# Designing a minibinder against NusB

The surface to be covered is a mostly helical patch of the transcription antitermination protein NusB from a Xanthomonadales bacterium, where charged and polar side chains lie among aromatic and aliphatic ones. The binder is a 64-residue miniprotein with two helices. All structures here are models, and every statement about binding is a prediction drawn from a modelled interface, not a measurement.

Target sequence: MTAKTVTGYEARSRARRRALQALYQWRLNTRAMAEIIAEFLEEQDFSNVDSEFFSDLCNGVIDRQKDLDEQLQIHIDRPIGRLDVMERVILQIGLLELVTFPQTPARVIIDECVDLAHRFGADQGHAFINGVLDKVARTLRKSEALPGNSSAN

Starting binder sequence: MTKEEQIYVIMMKPNPILEDIERQYKEKADAGLPEDHPIMVALRAEWDAVSAKMHQEMDEVRAQ

Folding the sequences together gives this model.
């Protein structure tokens, strides 16, 4: 029953942006993620945001943080703890989606994460995000065969 | 205020102009406009211009 929940590509894109903000806040303090989620939903305008997807991303990253970091580390040539926090959280969201949302095409997930990196990340972060998630997706989404123009090789 | 708190404040600023540009881009892409279409090029350029101040503010904090 989704009559009151906005969904669709743009509503999910906005949800990823909100999840990045909430996860970044979570790293700043000792508050439970459930408390942060409730605050976002109450105090910010979610009328054009897929609020279920937002909550799923936030909780999913928290619940799987150790596993996500271990998998990401395989494809990163420096300790993941030395990454810029913004880039690390973006990668965590991207990997979470690749693992737990098979209905979302890998190219969409990667493009959305690169857009987050353009908006919020350090200089050159978007190229780094693209490279790492492309490698991960080729392993996790073999049936999709990411041969598209941006990732053919 | 720590660097991370400063970054958070910057990223939480509402930017309805960027949101509208992103909405327009998505609508055109879903309608089938290719990425090299002049409208898409213009929307990306507009997005870059509007977002540059926020990104610069974050970079200045990172460089402290």
């Amino acid at each position: 029953m989704t009559a009151k929940t906005v969904t669709g590509y743009e509503a999910r894109s906005r949800a990823r942006r909100r999840a990045l903000q909430a996860l970044y806040q979570w790293r700043l303090n000792t508050r439970a993620m459930a408390e942060i989620i409730a605050e976002f939903l109450e105090e910010q305008d979610f009328s054009n945001v897929d609020s279920e997807f937002f909550s799923d991303l936030c909780n999913g990253v928290i619940d799987r943080q150790k596993d996500l970091d271990e998998q990401l580390q395989i494809h990163i040539d420096r300790p993941i703890g030395r990454l810029d926090v913004m880039e690390r959280v973006i990668l965590q969201i991207g990997l979470l989606e690749l693992v737990t949302f098979p209905q979302t095409p890998a190219r969409v997930i990667i493009d959305e994460c690169v857009d987050l990196a353009h908006r919020f990340g350090a200089d050159q972060g978007h190229a780094f995000i693209n490279g790492v998630l492309d490698k991960v997706a080729r392993t996790l989404r073999k049936s999709e065969a990411l041969p598209g123009n941006s990732s053919a090789n | 205020m720590t660097k991370e708190e400063q970054i958070y404040v910057i990223m939480m600023k509402p930017n309805p102009i960027l949101e509208d540009i992103e909405r327009q881009y998505k609508e055109k892409a879903d309608a089938g406009l290719p990425e090299d279409h002049p409208i898409m090029v213009a929307l990306r350029a507009e997005w870059d211009a509007v977002s540059a101040k926020m990104h610069q503010e974050m970079d200045e904090v990172r460089a402290q």

The starting binder has no reliably modelled position on NusB. Each candidate carries one or more binder mutations and is compared with the parent, the best design up to that point.

## 1. Glu4Ile + Arg62Glu

What happens when the first helix loses an acid and the second trades a base for an acid?

Result: Predicted affinity decreases. Neither design docks convincingly, so contacts cannot explain the difference, and the two mutations cannot be judged separately. The starting design remains the parent.

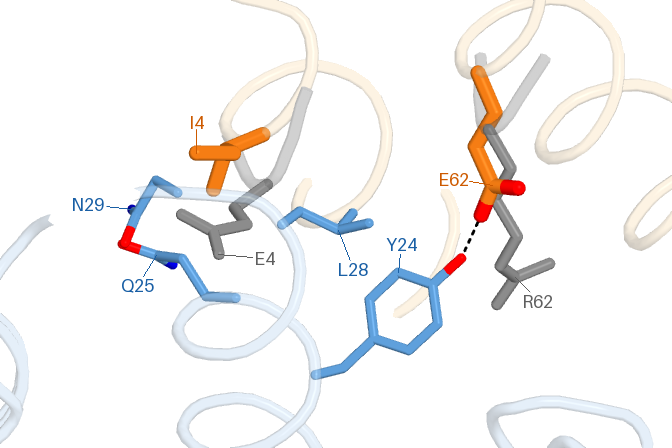
Glu4Ile + Arg62Glu with target Tyr24, Gln25, Leu28 and Asn29, the old binder overlaid on the new pose; old side chains are gray, new ones orange and target residues blue. Throughout, dashed lines are the polar contacts of just the one model drawn; the description keeps to bonds found in a majority of the models.

## 2. Glu5Arg

What does reversing a charge near the start of the first helix do?

Result: Predicted affinity is essentially unchanged. The binder's placement is uncertain with either residue, so little can be learned about this position's partners. The mutation is not kept.

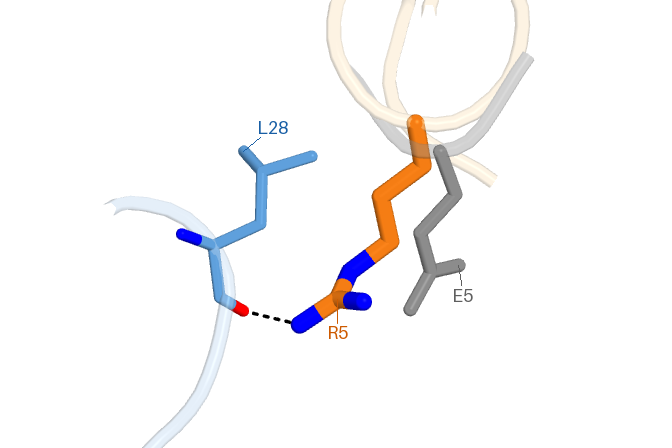
Glu5Arg with target Leu28.

## 3. Arg23Ile

How does a branched hydrophobic residue compare with arginine further along the first helix?

Result: The two give about the same predicted affinity. The parent offers no dependable pose for comparison, and Ile23 finds no consistent partner on NusB. Arg23 stays.

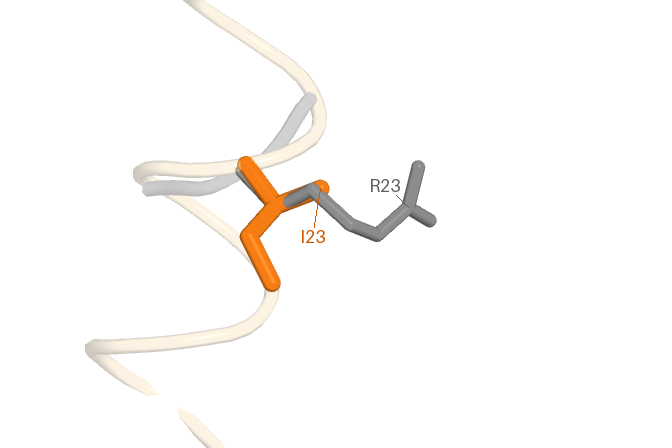
Arg23Ile, with the old binder overlaid on the new pose and no target residue near enough to draw.

## 4. Arg62Lys

What follows from exchanging one basic residue for another near the end of the second helix?

Result: Predicted affinity increases, and this candidate becomes the parent. The binder now has a credible pose, in which Lys62 just grazes target Asp84. A positive side chain suits an acidic neighbor, but arginine is positive too, and such a faint contact does not explain the preference for lysine.

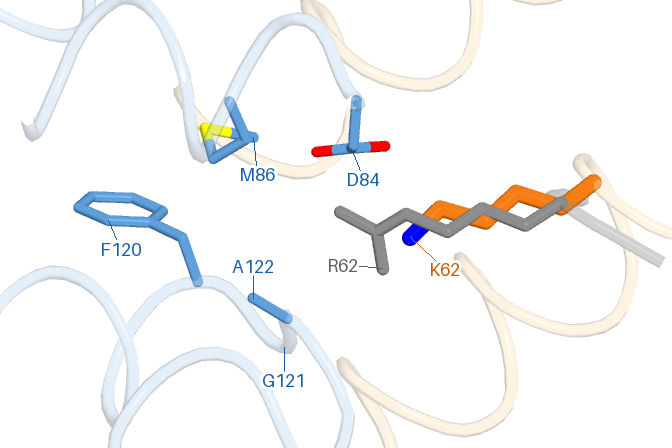
Arg62Lys with target Asp84, Met86, Phe120, Gly121 and Ala122.

## 5. Met11Leu

Methionine and leucine are similar in size, so how do they compare in the first helix?

Result: Leucine decreases predicted affinity. In the parent, Met11 nestles against target Leu20, Gln21, Tyr24, Met86 and Phe120, and a backbone hydrogen bond links it to Gln21. With Leu11, the pose becomes uncertain. This largely hydrophobic site probably favors methionine's long, flexible chain over a branched one, so greasiness alone seems insufficient. Met11 is retained.

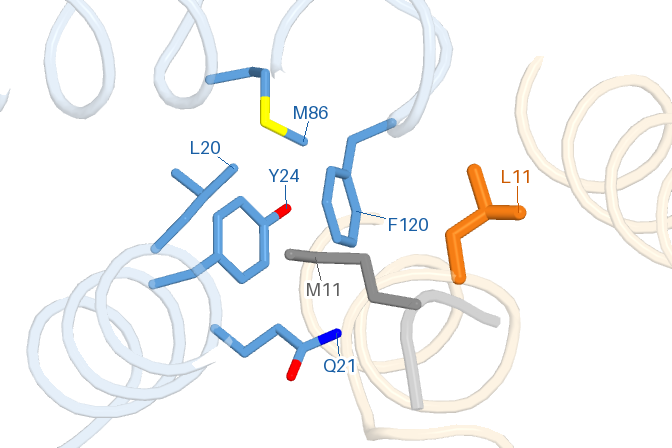
Met11Leu with target Leu20, Gln21, Tyr24, Met86 and Phe120.

## 6. Tyr8Leu

What is the effect of replacing an aromatic residue in the first helix with an aliphatic one?

Result: Predicted affinity decreases. Binder Tyr8 lies against target Tyr24, Gln25 and Leu28 and hydrogen-bonds to Gln25, whereas the leucine variant has no dependable placement. Leucine lacks both the broad ring and the hydroxyl, and either loss could matter on this partly polar patch. The parent keeps Tyr8.

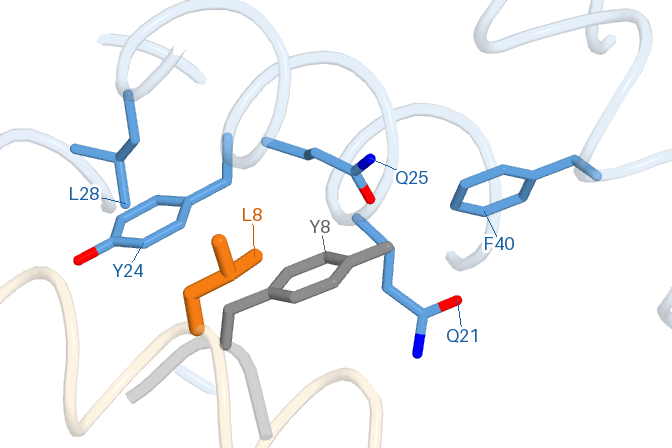
Tyr8Leu with target Gln21, Tyr24, Gln25, Leu28 and Phe40.

## 7. Glu5Lys + Met11Lys

How does the binder respond to two lysines in its first helix?

Result: There is a large decrease in predicted affinity. In the parent, Glu5 only brushes target Leu28, while Met11 fills the site around target Met86 and Phe120. The variant no longer docks reliably and is dropped. Putting a charge among hydrophobic side chains is costly, which makes Lys11 the likelier cause, although the pair does not isolate it.

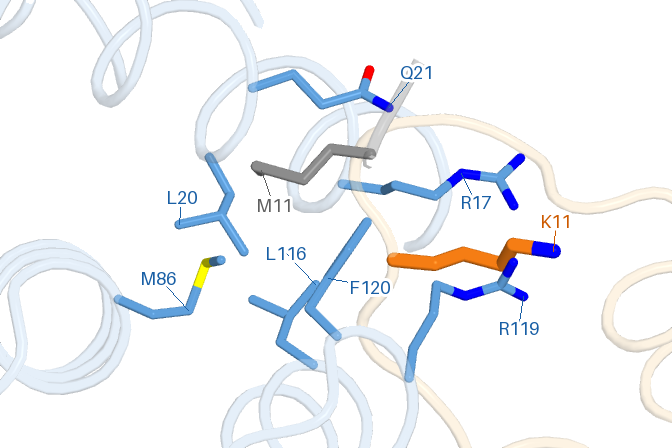
Met11Lys, with the variant overlaid on the parent's pose, near target Arg17, Leu20, Gln21, Met86 and Phe120.

## 8. Ser51Gln

What does a longer polar side chain do in the second helix?

Result: Glutamine increases predicted affinity. Ser51 has no lasting contact with NusB, but Gln51 rests against target Arg119 and hydrogen-bonds to its backbone. The extra length apparently carries a polar group across a gap that serine cannot span. Gln51 joins Lys62 in the new parent.

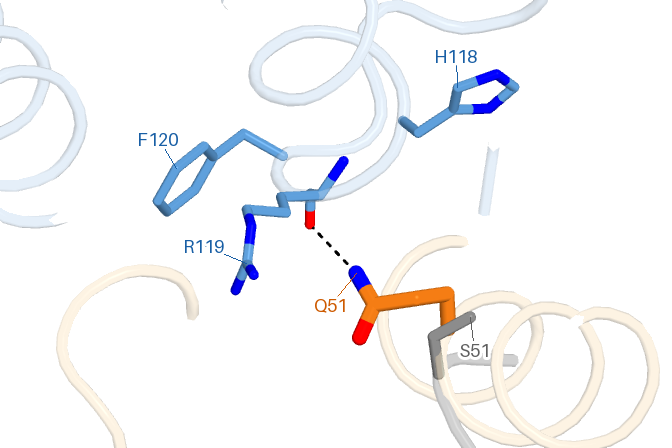
Ser51Gln with target His118, Arg119 and Phe120.

## 9. Asp48Tyr

One helical turn away, what happens when a small acid becomes a large aromatic residue?

Result: Predicted affinity decreases, so Asp48 stays. The aspartate makes only a glancing contact with target Met1, and the tyrosine instead packs against target His118. Elsewhere, binder Tyr25 loses target Val6, and binder Trp47 loses target Arg119. The bulky ring may shift how the helices sit, and a new local contact need not improve the whole interface.

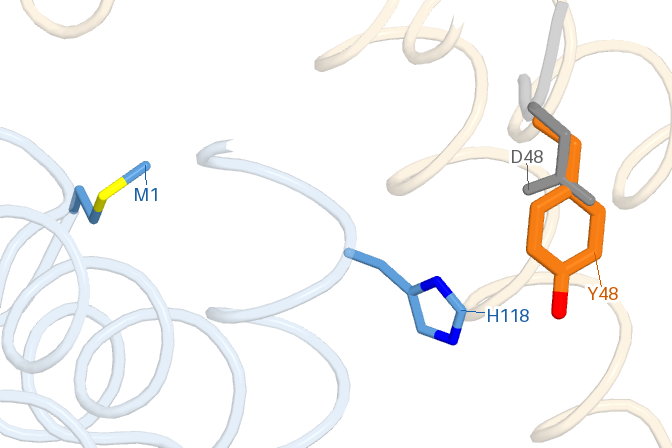
Asp48Tyr with target Met1 and His118.

## 10. Pro14Tyr

What comes of replacing a proline in the first helix with tyrosine?

Result: Predicted affinity increases greatly, and Tyr14 is carried forward. Neither residue is in steady contact with NusB, so the effect appears indirect. Binder Asn15 gains a hydrogen bond to target Arg119 and packing against target Phe120, while binder Leu18 settles onto Arg119.

Proline restricts the backbone and cannot donate a helical hydrogen bond, so removing it may let this stretch present its neighbors better. Meanwhile, Met11 gives up its backbone hydrogen bond to target Gln21. The contacts of binder Tyr25 with Val6 and binder Trp47 with Arg119 also disappear, suggesting that their loss does not fully explain candidate 9.

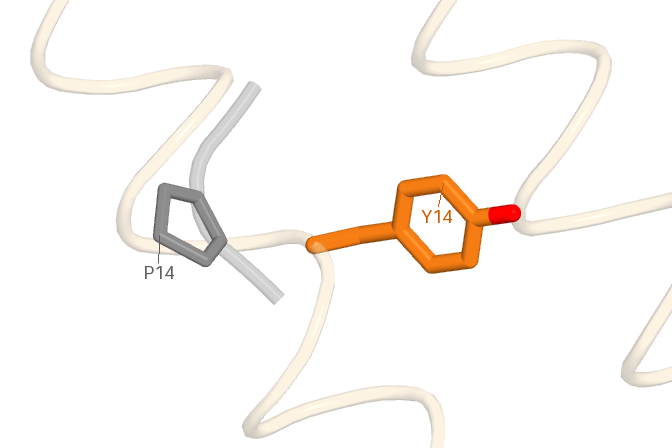
Pro14Tyr, with no target residue close enough to be shown.

## 11. Glu4Asp

What does shortening the acid at position 4 do?

Result: Predicted affinity stays about level. Glu4 has a backbone hydrogen bond with target Tyr24 and packs against target Leu28. Asp4 also hydrogen-bonds to Tyr24 and touches Leu28, which probably accounts for the similar outcome. The parent retains Glu4.

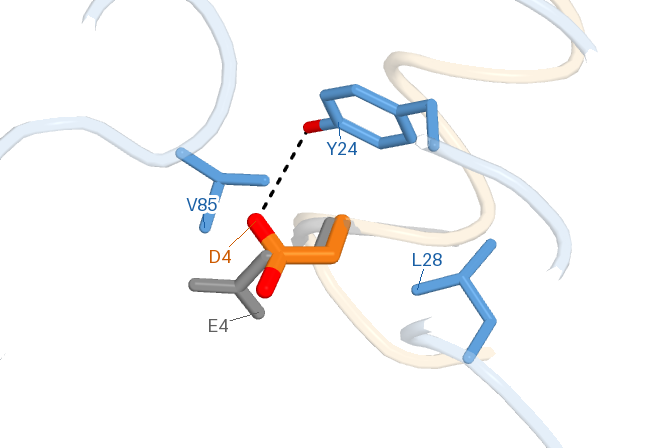
Glu4Asp with target Tyr24, Leu28 and Val85.

## 12. Glu22Ile

How does isoleucine compare with glutamate at position 22 of the first helix?

Result: Predicted affinity decreases sharply. Glu22 forms salt bridges with target Arg17 and Arg119, and with isoleucine the model cannot place the binder with confidence. A hydrocarbon side chain offers these arginines neither an opposite charge nor hydrogen bonds, which likely explains the loss. Glu22 is kept.

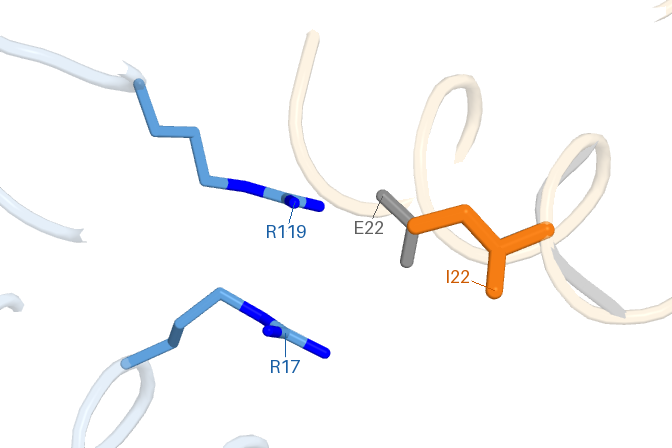
Glu22Ile, with the variant superimposed on the parent's pose, beside target Arg17 and Arg119.

## 13. Asn15Asp + Glu57Leu

What happens when the first helix gains an acid and the second exchanges one for leucine?

Result: Predicted affinity increases, and both mutations enter the parent. Asn15 hydrogen-bonds to target Arg119 and packs against target Phe120. Asp15 keeps that packing, leans on target Arg17, forms salt bridges with both arginines and hydrogen-bonds to target Gln21. Binder Glu22, in turn, loses its bridge to Arg17.

Position 57 has no persistent target contact with either residue. A negative charge beside the arginines is therefore the more plausible source of the gain, but Leu57 could contribute, for example by stabilizing its helix.

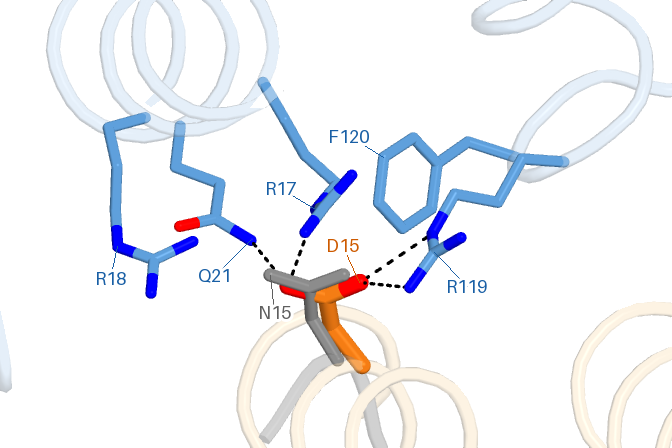
Asn15Asp with target Arg17, Arg18, Gln21, Arg119 and Phe120.

## 14. Glu5Pro + Asp15Ala

What is the effect of putting proline and alanine in place of two acids in the first helix?

Result: The pair decreases predicted affinity and is not adopted. Pro5 packs against target Leu28, as Glu5 does. Ala15 still touches target Phe120 but lacks aspartate's salt bridges and its hydrogen bond to Gln21. Binder Glu4 also loses its backbone hydrogen bond with target Tyr24, and binder Leu18 comes away from Arg119. The missing carboxylate at position 15 is a reasonable explanation, though proline may also disturb the start of the helix.

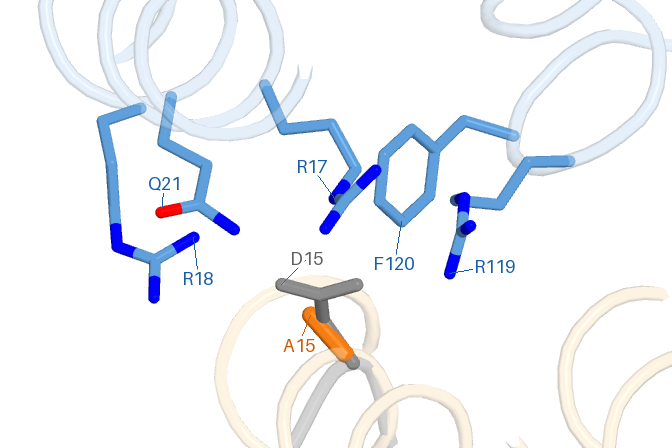
Asp15Ala with target Arg17, Arg18, Gln21, Arg119 and Phe120.

## 15. Glu22Asp

How does a shorter acid fare at position 22?

Result: Predicted affinity hardly changes, and Glu22 remains. Either acid forms a salt bridge with target Arg119. In the variant, binder Trp47 also meets Arg119 and binder His55 meets target Ala122, without a net benefit. Together with candidate 12, this suggests that charge matters more than length here.

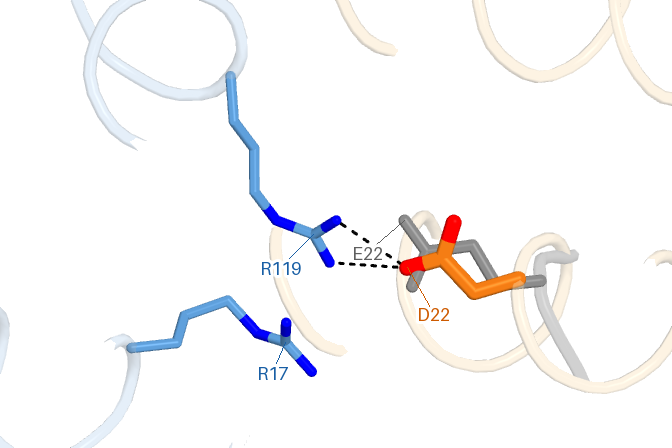
Glu22Asp with target Arg17 and Arg119.

## 16. Glu4Asp

What does this mutation do in a parent that now carries Asp15 and Leu57?

Result: Again, predicted affinity is about the same. Glu4 has its backbone hydrogen bond with target Tyr24, while Asp4 only skims target Tyr24, Leu28 and Val85. That hydrogen bond seems to contribute little. The parent is unchanged.

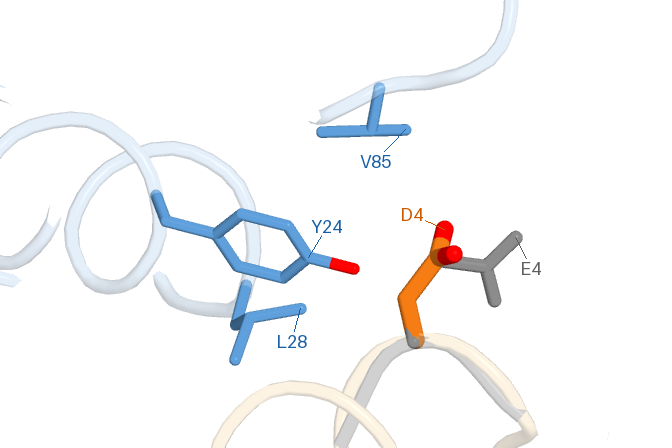
Glu4Asp with target Tyr24, Leu28 and Val85.

## The best design and what NusB asks of a binder

Candidate 13 is the best overall, carrying Pro14Tyr + Asn15Asp + Ser51Gln + Glu57Leu + Arg62Lys. Its interface is confidently modelled, and its predicted affinity is far above that of the starting design.

Final binder sequence: MTKEEQIYVIMMKYDPILEDIERQYKEKADAGLPEDHPIMVALRAEWDAVQAKMHQLMDEVKAQ

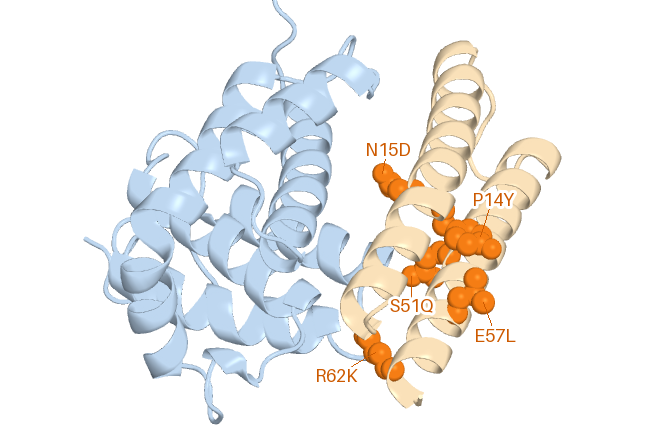
The whole final complex, with NusB pale blue, the binder pale orange and side chains that differ from the start as orange spheres.

The predictions favor a first helix that matches both the nonpolar and the basic parts of the surface. Position 8 prefers tyrosine, which spans target Tyr24, Gln25 and Leu28. Position 11 prefers methionine, which fits among target Gln21, Tyr24, Met86 and Phe120. Binder Ile7 and Met12 extend this packing, though neither was varied.

Further along, the models favor acids facing the target's arginines: aspartate at position 15 for Arg17 and Arg119, and either acid at position 22 for Arg119. Binder Glu19, also unvaried, pairs with target Arg17 and Arg18, and binder Lys26 pairs with target Glu10. Tyrosine is strongly favored over proline at position 14, despite making no steady contact itself.

On the second helix, the predictions favor glutamine at position 51, which in the final model hydrogen-bonds to the backbone of target His118, and lysine at position 62, which now forms a salt bridge with target Asp84. Between them, binder Met54 rests on target Phe120, and binder His55 hydrogen-bonds to the backbone of target Arg119 and Gly121.

The predictions argue against leucine at positions 8 and 11, isoleucine at 22 and tyrosine at 48. Lysine at 11 and alanine at 15 also look unfavorable, although each appears only alongside another mutation.